Scientist: The target is a DUF2294 domain-containing protein from a Bacillota bacterium: MSAVARLQSHEKFDERARRKKQHELKIYIEKYFKEKLGKGVDHTRVTIWEDIIVIRGEGFLTEPERYLLKTLPGKDIVNAARMHVAKLHARDNVPYIEKLLSAKVIHQSFLVEAEQDFWMHVMVMDHPVTQDSPKTK

The starting nanobody, numbered sequentially: QVQLQESGGGLVQAGGSLRLSCKASGIGKRIDLMTWYRQAPGKERELVALILIFGGPATVDSVKGRFTISRDNVQNTVYLEMNNLKPEDTAVYYCNAASSSTDTEYWGQGTQVTVSS

Predicted structure:
């Protein structure tokens, strides 16, 4: 058995390492938002479940955006703009995540609900990065 | 307590179609992600489709192009429509429901899909 063959089995993070990676990514995303947009996100949460990475955020709206949300056209504009922002951010965030987790993103999905001041970015990795979660009773 | 029950599996000839259902019960927790995985013998589980859920209309995404995921909020059920089935689609299909706000996930017991030539 060569060392190369053993490495191809992909090491999985235990629960402690999973939580540490989740926190590290949370901090990165919060700093990234503040640096790029001048305003951070009030609450960011990162969850890593085997091959799925979920990043969710609340409290991203600026006051001009809140004003626009009072109308139907303004709602459409803010949601579309924030969707474009999310995709632009992924250009930097995905390579960082891939390096952090030693895995490649093979699929992404985004949800923006500006009226609820909420967004979600879901990534599917090319292999599970954390140990299997215990099943609930 | 959240429980998931998959159904709709079975034996089908290549080129056929199946519709899998995943019914959730005991939903006292906020579920914002539901997924379908499959696992063939000797292989790792692979994600097939997912649906993101928050407040308004759900956002759906099918990772395998021949498969369509949909949701019935009234019946609290997620469906996987599988068309033009091939022998390589033979696997146990699992439903997963998850809350990213509480870092909690639930798995169903799985339903067998067998595609013969």
């Amino acid at each position: 058995m060569s060392a190369v063959a053993r490495l191809q089995s992909h090491e999985k993070f235990d629960e402690r390492a999973r939580r540490k990676k989740q926190h590290e990514l949370k901090i990165y995303i919060e700093k990234y938002f503040k640096e790029k947009l001048g305003k951070g996100v009030d609450h960011t949460r990162v969850t890593i479940w085997e091959d799925i990475i979920v990043i969710r955020g609340e409290g991203f709206l600026t006051e001009p955006e809140r004003y626009l949300l009072k109308t139907l056209p303004g709602k459409d504009i803010v949601n579309a703009a924030r969707m474009h922002v999310a995709k632009l951010h992924a250009r930097d965030n995905v390579p960082y995540i891939e390096k952090l987790l030693s895995a490649k993103v093979i699929h992404q999905s985004f949800l923006v609900e500006a009226e609820q001041d909420f967004w979600m970015h879901v990534m599917v990795m090319d292999h599970p990065v954390t140990q299997d979660s215990p099943k609930t009773k | 307590q959240v429980q998931l029950q998959e159904s709709g599996g079975g034996l089908v000839q290549a080129g056929g179609s199946l519709r899998l259902s995943c019914k959730a019960s005991g939903i006292g927790k906020r579920i914002d992600l539901m997924t379908w995985y499959r696992q063939a013998p000797g292989k790792e589980r692979e994600l097939v489709a997912l649906i993101l859920i928050f407040g308004g209309p759900a956002t759906v995404d099918s990772v395998k192009g021949r498969f369509t995921i949909s949701r019935d909020n009234v019946q609290n059920t997620v469906y996987l429509e599988m068309n033009n089935l091939k022998p390589e689609d033979t696997a146990v299909y699992y439903c997963n429901a998850a809350s990213s706000s509480t870092d909690t996930e639930y798995w169903g017991q799985g339903t067998q899909v067998t595609v013969s030539s």

Colleague: Structures and binding effects alike are model predictions, with nothing measured.

Scientist: The first trial is p.Leu33Ile + p.Thr104Glu + p.Glu105Phe. CDR1's Leu33 contacts target Trp49 and Ile52. In CDR3, Thr104 grazes that tryptophan, while Glu105 lies against it and hydrogen-bonds to target Ser133. What is the expected effect?

Colleague: Binding is expected to improve, making this the reference, our running best. The binder shifts: Ile33 meets target Trp49, Val54 and Met120, Glu104 has no lasting partner, and Phe105 contacts target Arg18, Thr47 and Trp49. An aromatic ring plausibly suits the tryptophan, though no substitution is isolated.

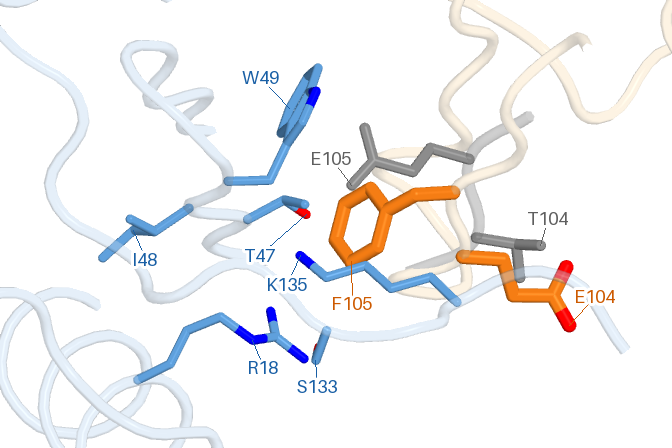
Substitutions p.Thr104Glu + p.Glu105Phe near target Arg18, Thr47 and Trp49, with old side chains gray, new ones orange and target residues blue. These views use one predicted model apiece and draw its polar contacts as dashes; the description keeps to bonds found in a majority of the models.

Scientist: CDR3's Ser100 touches target Val54 and forms a backbone hydrogen bond with Thr47. How does p.Ser100Thr + p.Phe105Asp affect the favourability of binding?

Colleague: It drops sharply in the prediction. Thr100 finds several partners, but Asp105 retains only target Trp49, and binder Asp103 loses its salt bridge to target Arg18. A carboxylate probably replaces the ring poorly.

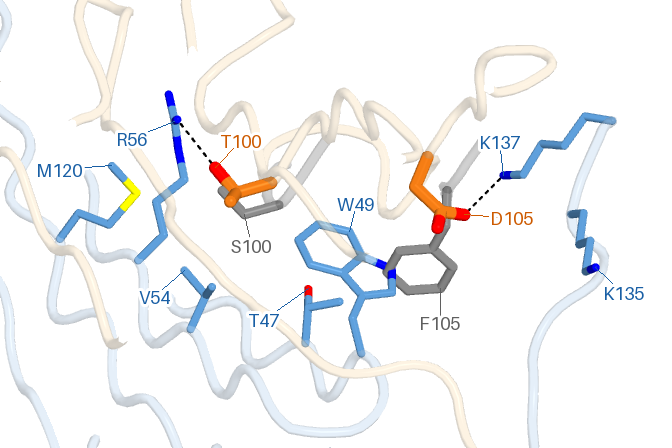
Substitutions p.Ser100Thr + p.Phe105Asp near target Trp49, Val54 and Arg56.

Scientist: CDR1's Thr35 brushes target Ile52, and CDR3's Ala98 rests on target Trp49. True or false: p.Thr35Ser + p.Ala98Gly + p.Ser100Ile weakens binding.

Colleague: True, as modelled. Ser35 and Gly98 have no stable contacts, Ile100 lacks the backbone bond, and binder Asp32 loses its salt bridge to target Arg56. Trimming side chains may loosen the fit.

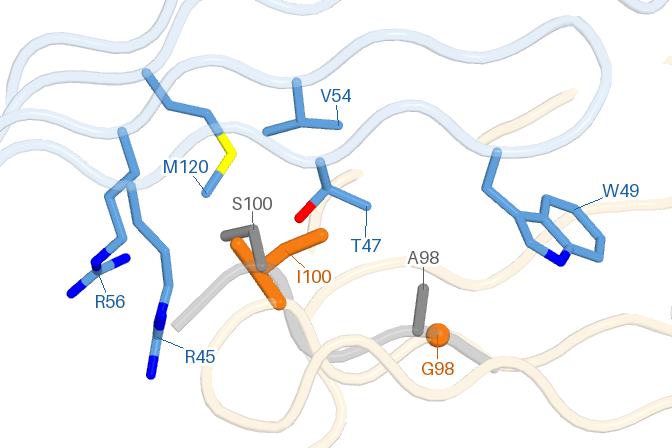
Substitutions p.Ala98Gly + p.Ser100Ile near target Thr47, Trp49 and Val54.

Scientist: CDR2's Gly55 skims target Leu111, and Phe105 still has its three partners. Is p.Gly55Phe + p.Phe105Tyr a gain or a loss?

Colleague: A predicted loss. Phe55 reaches target Gln116, but Tyr105 keeps only target Trp49. The added hydroxyl may fit poorly, or Phe55 may disturb its loop.

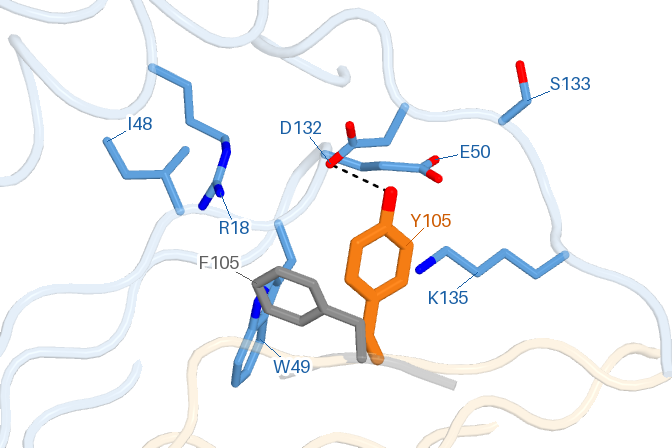
Substitution p.Phe105Tyr near target Arg18, Trp49 and Glu50.

Scientist: Ile33 contacts target Trp49, Val54 and Met120, while CDR2's Ala58 hardly reaches target His107. Would you keep p.Ile33Tyr + p.Ala58Ser or drop it?

Colleague: Keep it as the new reference; computed binding improves. In a shifted pose, Tyr33 covers target Ile52 and Val54, and binder Leu50 gains target Ile52 and Val122. Ser58 has no regular partner. Better hydrophobic coverage may explain it.

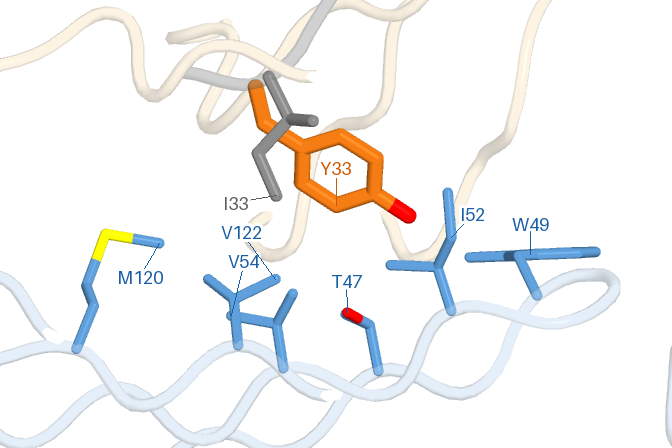
Substitution p.Ile33Tyr near target Trp49, Ile52 and Val54.

Scientist: CDR3's Asp103 now pairs with target Arg18 and hydrogen-bonds to Gln22, close to the like-charged Glu15. What should p.Tyr33Ile + p.Asp103Gly do?

Colleague: It is expected to diminish binding greatly. Ile33 contacts target Trp49 and Val54, while Gly103 forfeits both polar links. That loss probably outweighs any relief from repulsion.

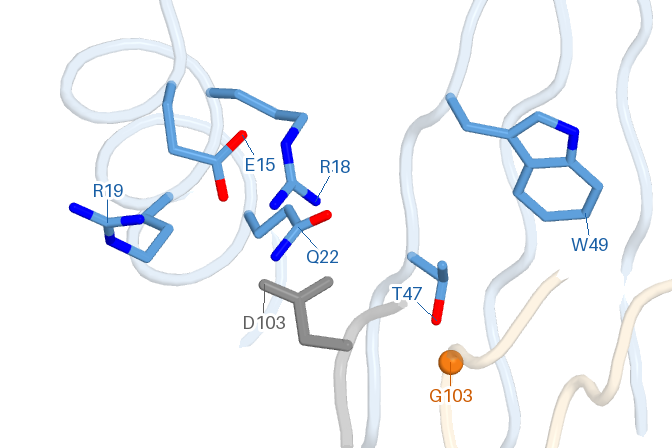
Substitution p.Asp103Gly near target Glu15, Arg18 and Gln22.

Scientist: In CDR2, Phe54 lies against target Arg56 and Phe118, and Gly56 has no steady partner. CDR3's Ser101 grazes target Arg45. How does favourability respond to p.Phe54Ser + p.Gly56Ala + p.Ser101Arg?

Colleague: Predicted favourability falls. Ser54 only brushes target Leu111, and Ala56 stays unengaged. Arg101 makes backbone hydrogen bonds to target Arg45 and Arg56, but brings its charge beside the latter. Losing the ring may be the cost.

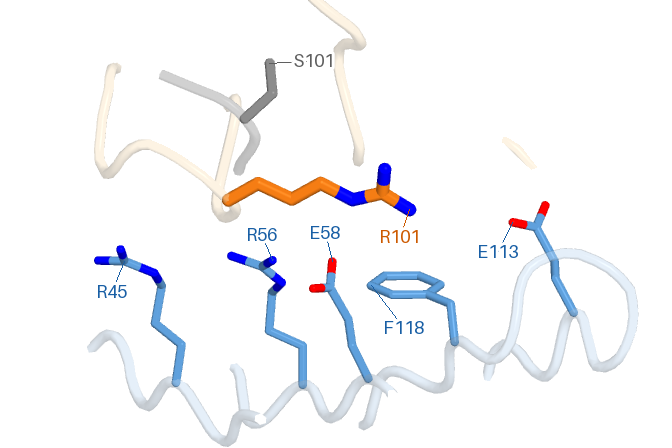
Substitution p.Ser101Arg near target Arg45, Arg56 and Phe118, with the old binder laid onto the new pose.

Scientist: From the same reference contacts, true or false: p.Phe54Ser + p.Ser101Arg + p.Asp103Gly makes a weaker binder.

Colleague: True, it is predicted to be weaker. Ser54 hydrogen-bonds to target Glu113 and Arg101 lies against target Arg56, apparently too little to replace the ring and salt bridge.

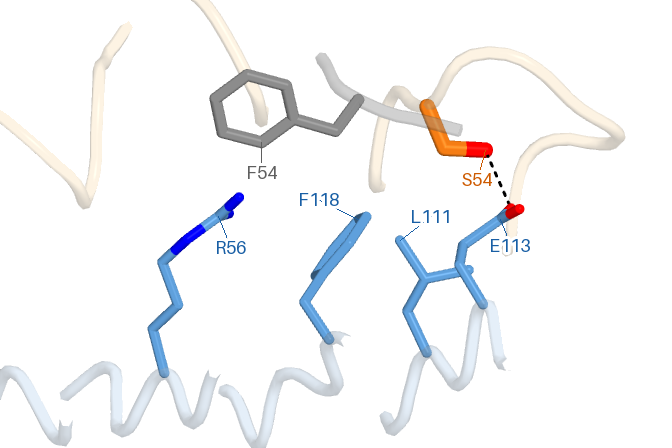
Substitution p.Phe54Ser near target Leu111, Glu113 and Phe118.

Scientist: Tyr33 and CDR2's Leu50 share target Ile52, and Ser101 has only its glancing contact. Gain or loss for p.Tyr33Pro + p.Leu50Ile + p.Ser101Ala?

Colleague: A large predicted loss, with no reliable pose to inspect. Proline might distort CDR1, but that is conjecture.

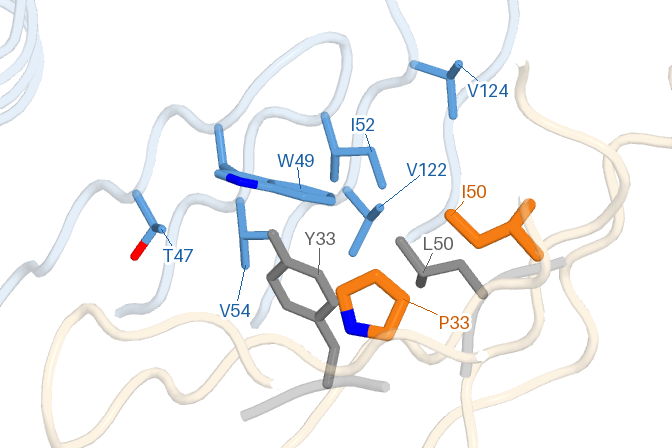
Substitutions p.Tyr33Pro + p.Leu50Ile near target Ile52, Val54 and Val122.

Scientist: CDR1's Asp32 pairs with target Arg56, and Phe105 now rests on target Trp49 and Glu50. Keep or drop p.Asp32Glu + p.Phe105Val?

Colleague: Drop it; modelled binding suffers badly, and the placement is uncertain. Glutamate preserves the charge, so its extra length or the missing ring could be responsible.

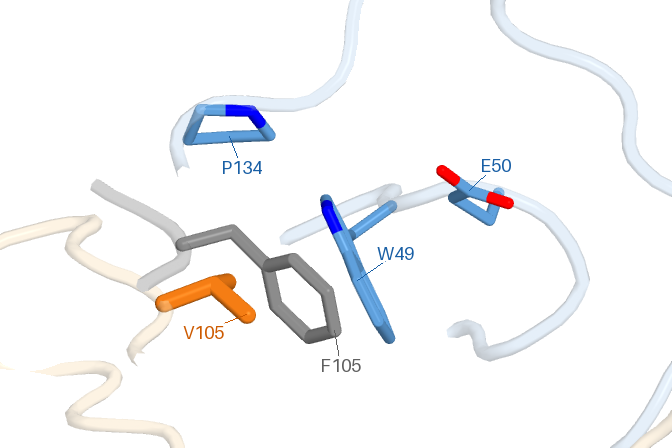
Substitution p.Phe105Val near target Trp49 and Glu50.

Scientist: Asp32 and Phe54 both contact target Arg56. What do you expect from p.Asp32Leu + p.Phe54His?

Colleague: Much weaker predicted binding, without a trustworthy pose. Leucine cannot form the salt bridge, and histidine is more polar than phenylalanine; either could matter.

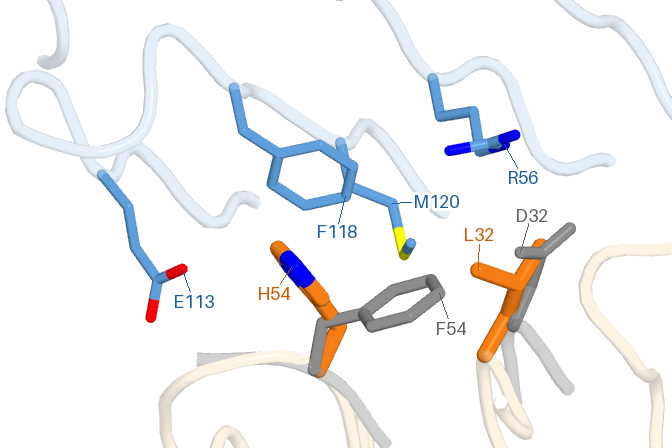
Substitutions p.Asp32Leu + p.Phe54His near target Arg56 and Phe118.

Scientist: CDR2's Leu52 sits among target Leu111, Met120 and Val122. Glu104 grazes target Trp49, beside Phe105. What happens to favourability with p.Leu52Tyr + p.Glu104Val + p.Phe105His?

Colleague: It falls steeply in the model. Tyr52 trades that patch for target Phe118, Val104 skims target Thr136, and His105 meets target Trp49 and Ile52. Tyrosine may be too bulky for leucine's place.

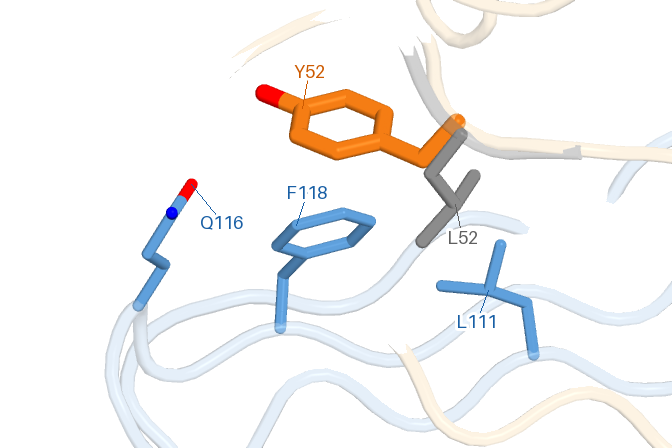
Substitution p.Leu52Tyr near target Leu111 and Phe118, with the old binder laid onto the new pose.

Scientist: Both phenylalanines retain their partners, and Ser58 has none. True or false: p.Phe54Gln + p.Ser58Thr + p.Phe105Trp weakens binding.

Colleague: True, and greatly, by prediction. Thr58 hydrogen-bonds to target Ser109, but Gln54 makes only glancing contacts and Trp105 keeps just target Trp49. A larger ring seemingly need not fit better.

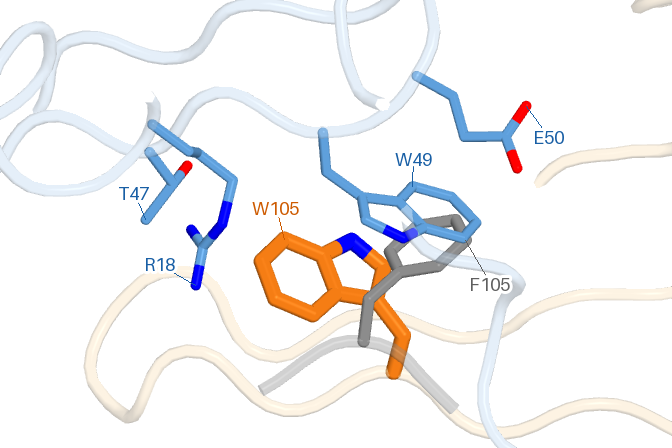
Substitution p.Phe105Trp near target Trp49 and Glu50.

Scientist: Asp32 has its salt bridge, Tyr33 its hydrophobic contacts and Glu104 very little. Is p.Asp32Tyr + p.Tyr33Val + p.Glu104Asp a gain or a loss?

Colleague: A heavy computed loss, with no convincing pose. Every replacement of Asp32 has ended this way, suggesting it is an anchor, though none comes alone.

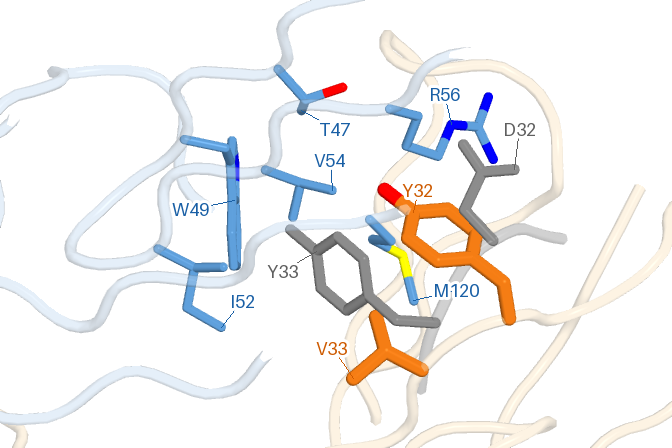
Substitutions p.Asp32Tyr + p.Tyr33Val near target Ile52, Val54 and Arg56.

Scientist: Tyr33 covers target Ile52 and Val54, while Gly56 and Ser101 touch little. Keep or drop p.Tyr33Ile + p.Gly56Ala + p.Ser101Arg?

Colleague: Keep it; predicted binding improves, and it becomes the reference. The binder shifts, putting Ile33 on target Met120 and Val122. Ala56 remains unengaged, and Arg101 lies against target Arg56 despite their like charges. Each substitution has appeared in a losing trial, so retaining Phe54 and Asp103 may be what distinguishes this one.

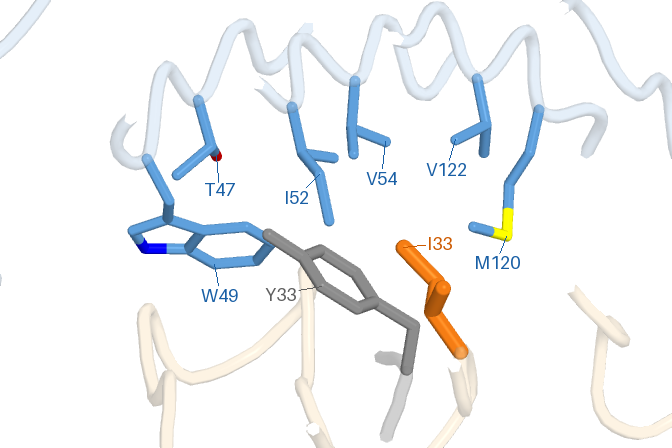
Substitution p.Tyr33Ile near target Val54, Met120 and Val122.

Scientist: Leu52 now spans target Ser109, Phe110, Leu111 and Val122. CDR3's Asn96 and Glu104 graze target Ile52 and Trp49, respectively. What is expected of p.Leu52Asp + p.Asn96Trp + p.Glu104Asn?

Colleague: Far weaker predicted binding, and no dependable pose. Burying a charge in that largely hydrophobic patch is probably costly, and Trp96 might add crowding.

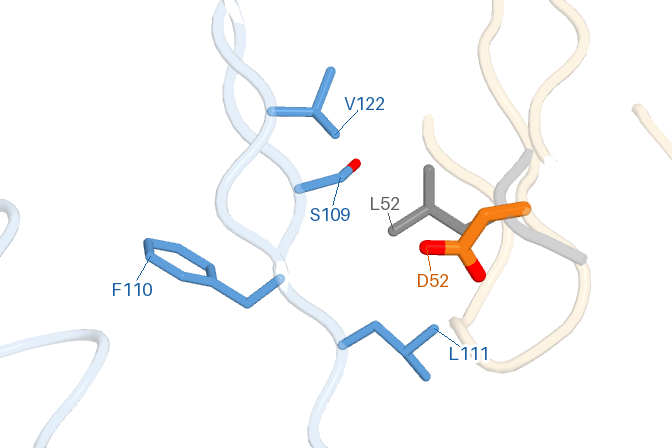
Substitution p.Leu52Asp near target Phe110, Leu111 and Val122, with the variant laid onto the earlier design's pose.

Scientist: Ser58 now hydrogen-bonds to target His107 and Ser109, while Asp103 pairs with target Arg18 and hydrogen-bonds to Trp49. How does p.Ser58Ala + p.Asp103Gly affect favourability?

Colleague: It declines in the prediction. The pose shifts, Ala58 has no lasting contact and Gly103 only brushes target Thr47. The missing polar links are the likely cause.

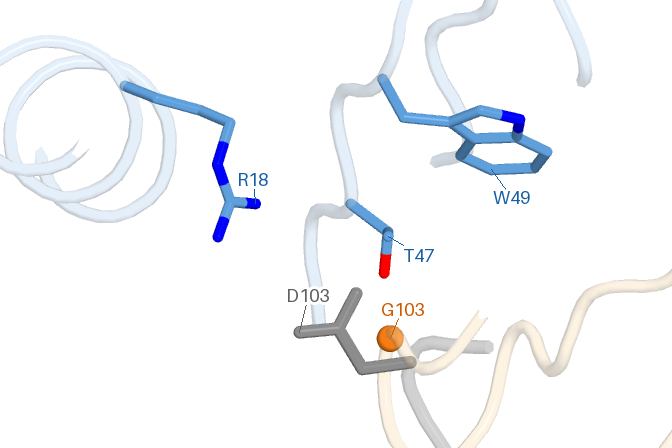
Substitution p.Asp103Gly near target Arg18, Thr47 and Trp49.

Scientist: Which design is best overall?

Colleague: The current reference, carrying p.Leu33Ile + p.Gly56Ala + p.Ala58Ser + p.Ser101Arg + p.Thr104Glu + p.Glu105Phe. It is predicted to bind far better than the start, with moderate confidence in its interface: QVQLQESGGGLVQAGGSLRLSCKASGIGKRIDIMTWYRQAPGKERELVALILIFGAPSTVDSVKGRFTISRDNVQNTVYLEMNNLKPEDTAVYYCNAASSRTDEFYWGQGTQVTVSS

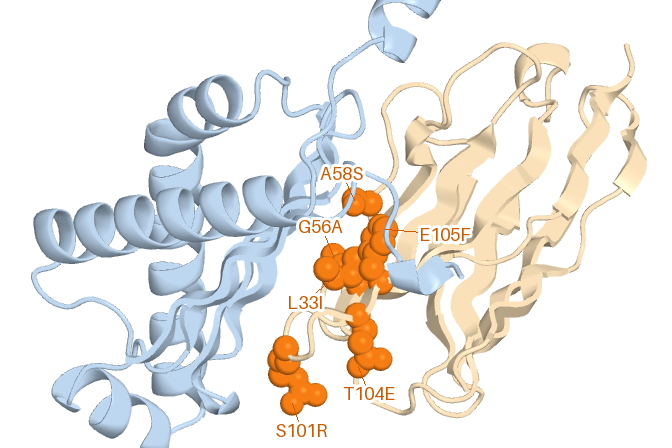
The final complex, with the target pale blue, the binder pale orange and side chains that differ from the start as orange spheres.

Scientist: So what does this target want from a binder?

Colleague: The predictions favor hydrophobic side chains on its strands, flanked by polar anchors. On the binder, that means Phe105 and Ala98 against target Trp49, Leu52 against target Leu111 and Val122, and isoleucine or tyrosine at position 33, depending on the other substitutions. Binder Asp32 and Asp103 pair with target Arg56 and Arg18, and binder Ser58 offers a hydroxyl to target His107 and Ser109.

They disfavor replacing either aspartate, putting charge or extra bulk at binder position 52, and exchanging Phe105, even for another aromatic. Polar replacements of binder Phe54 also fare poorly, although its final contacts do not explain why. Because substitutions always come in groups, each preference remains an inference.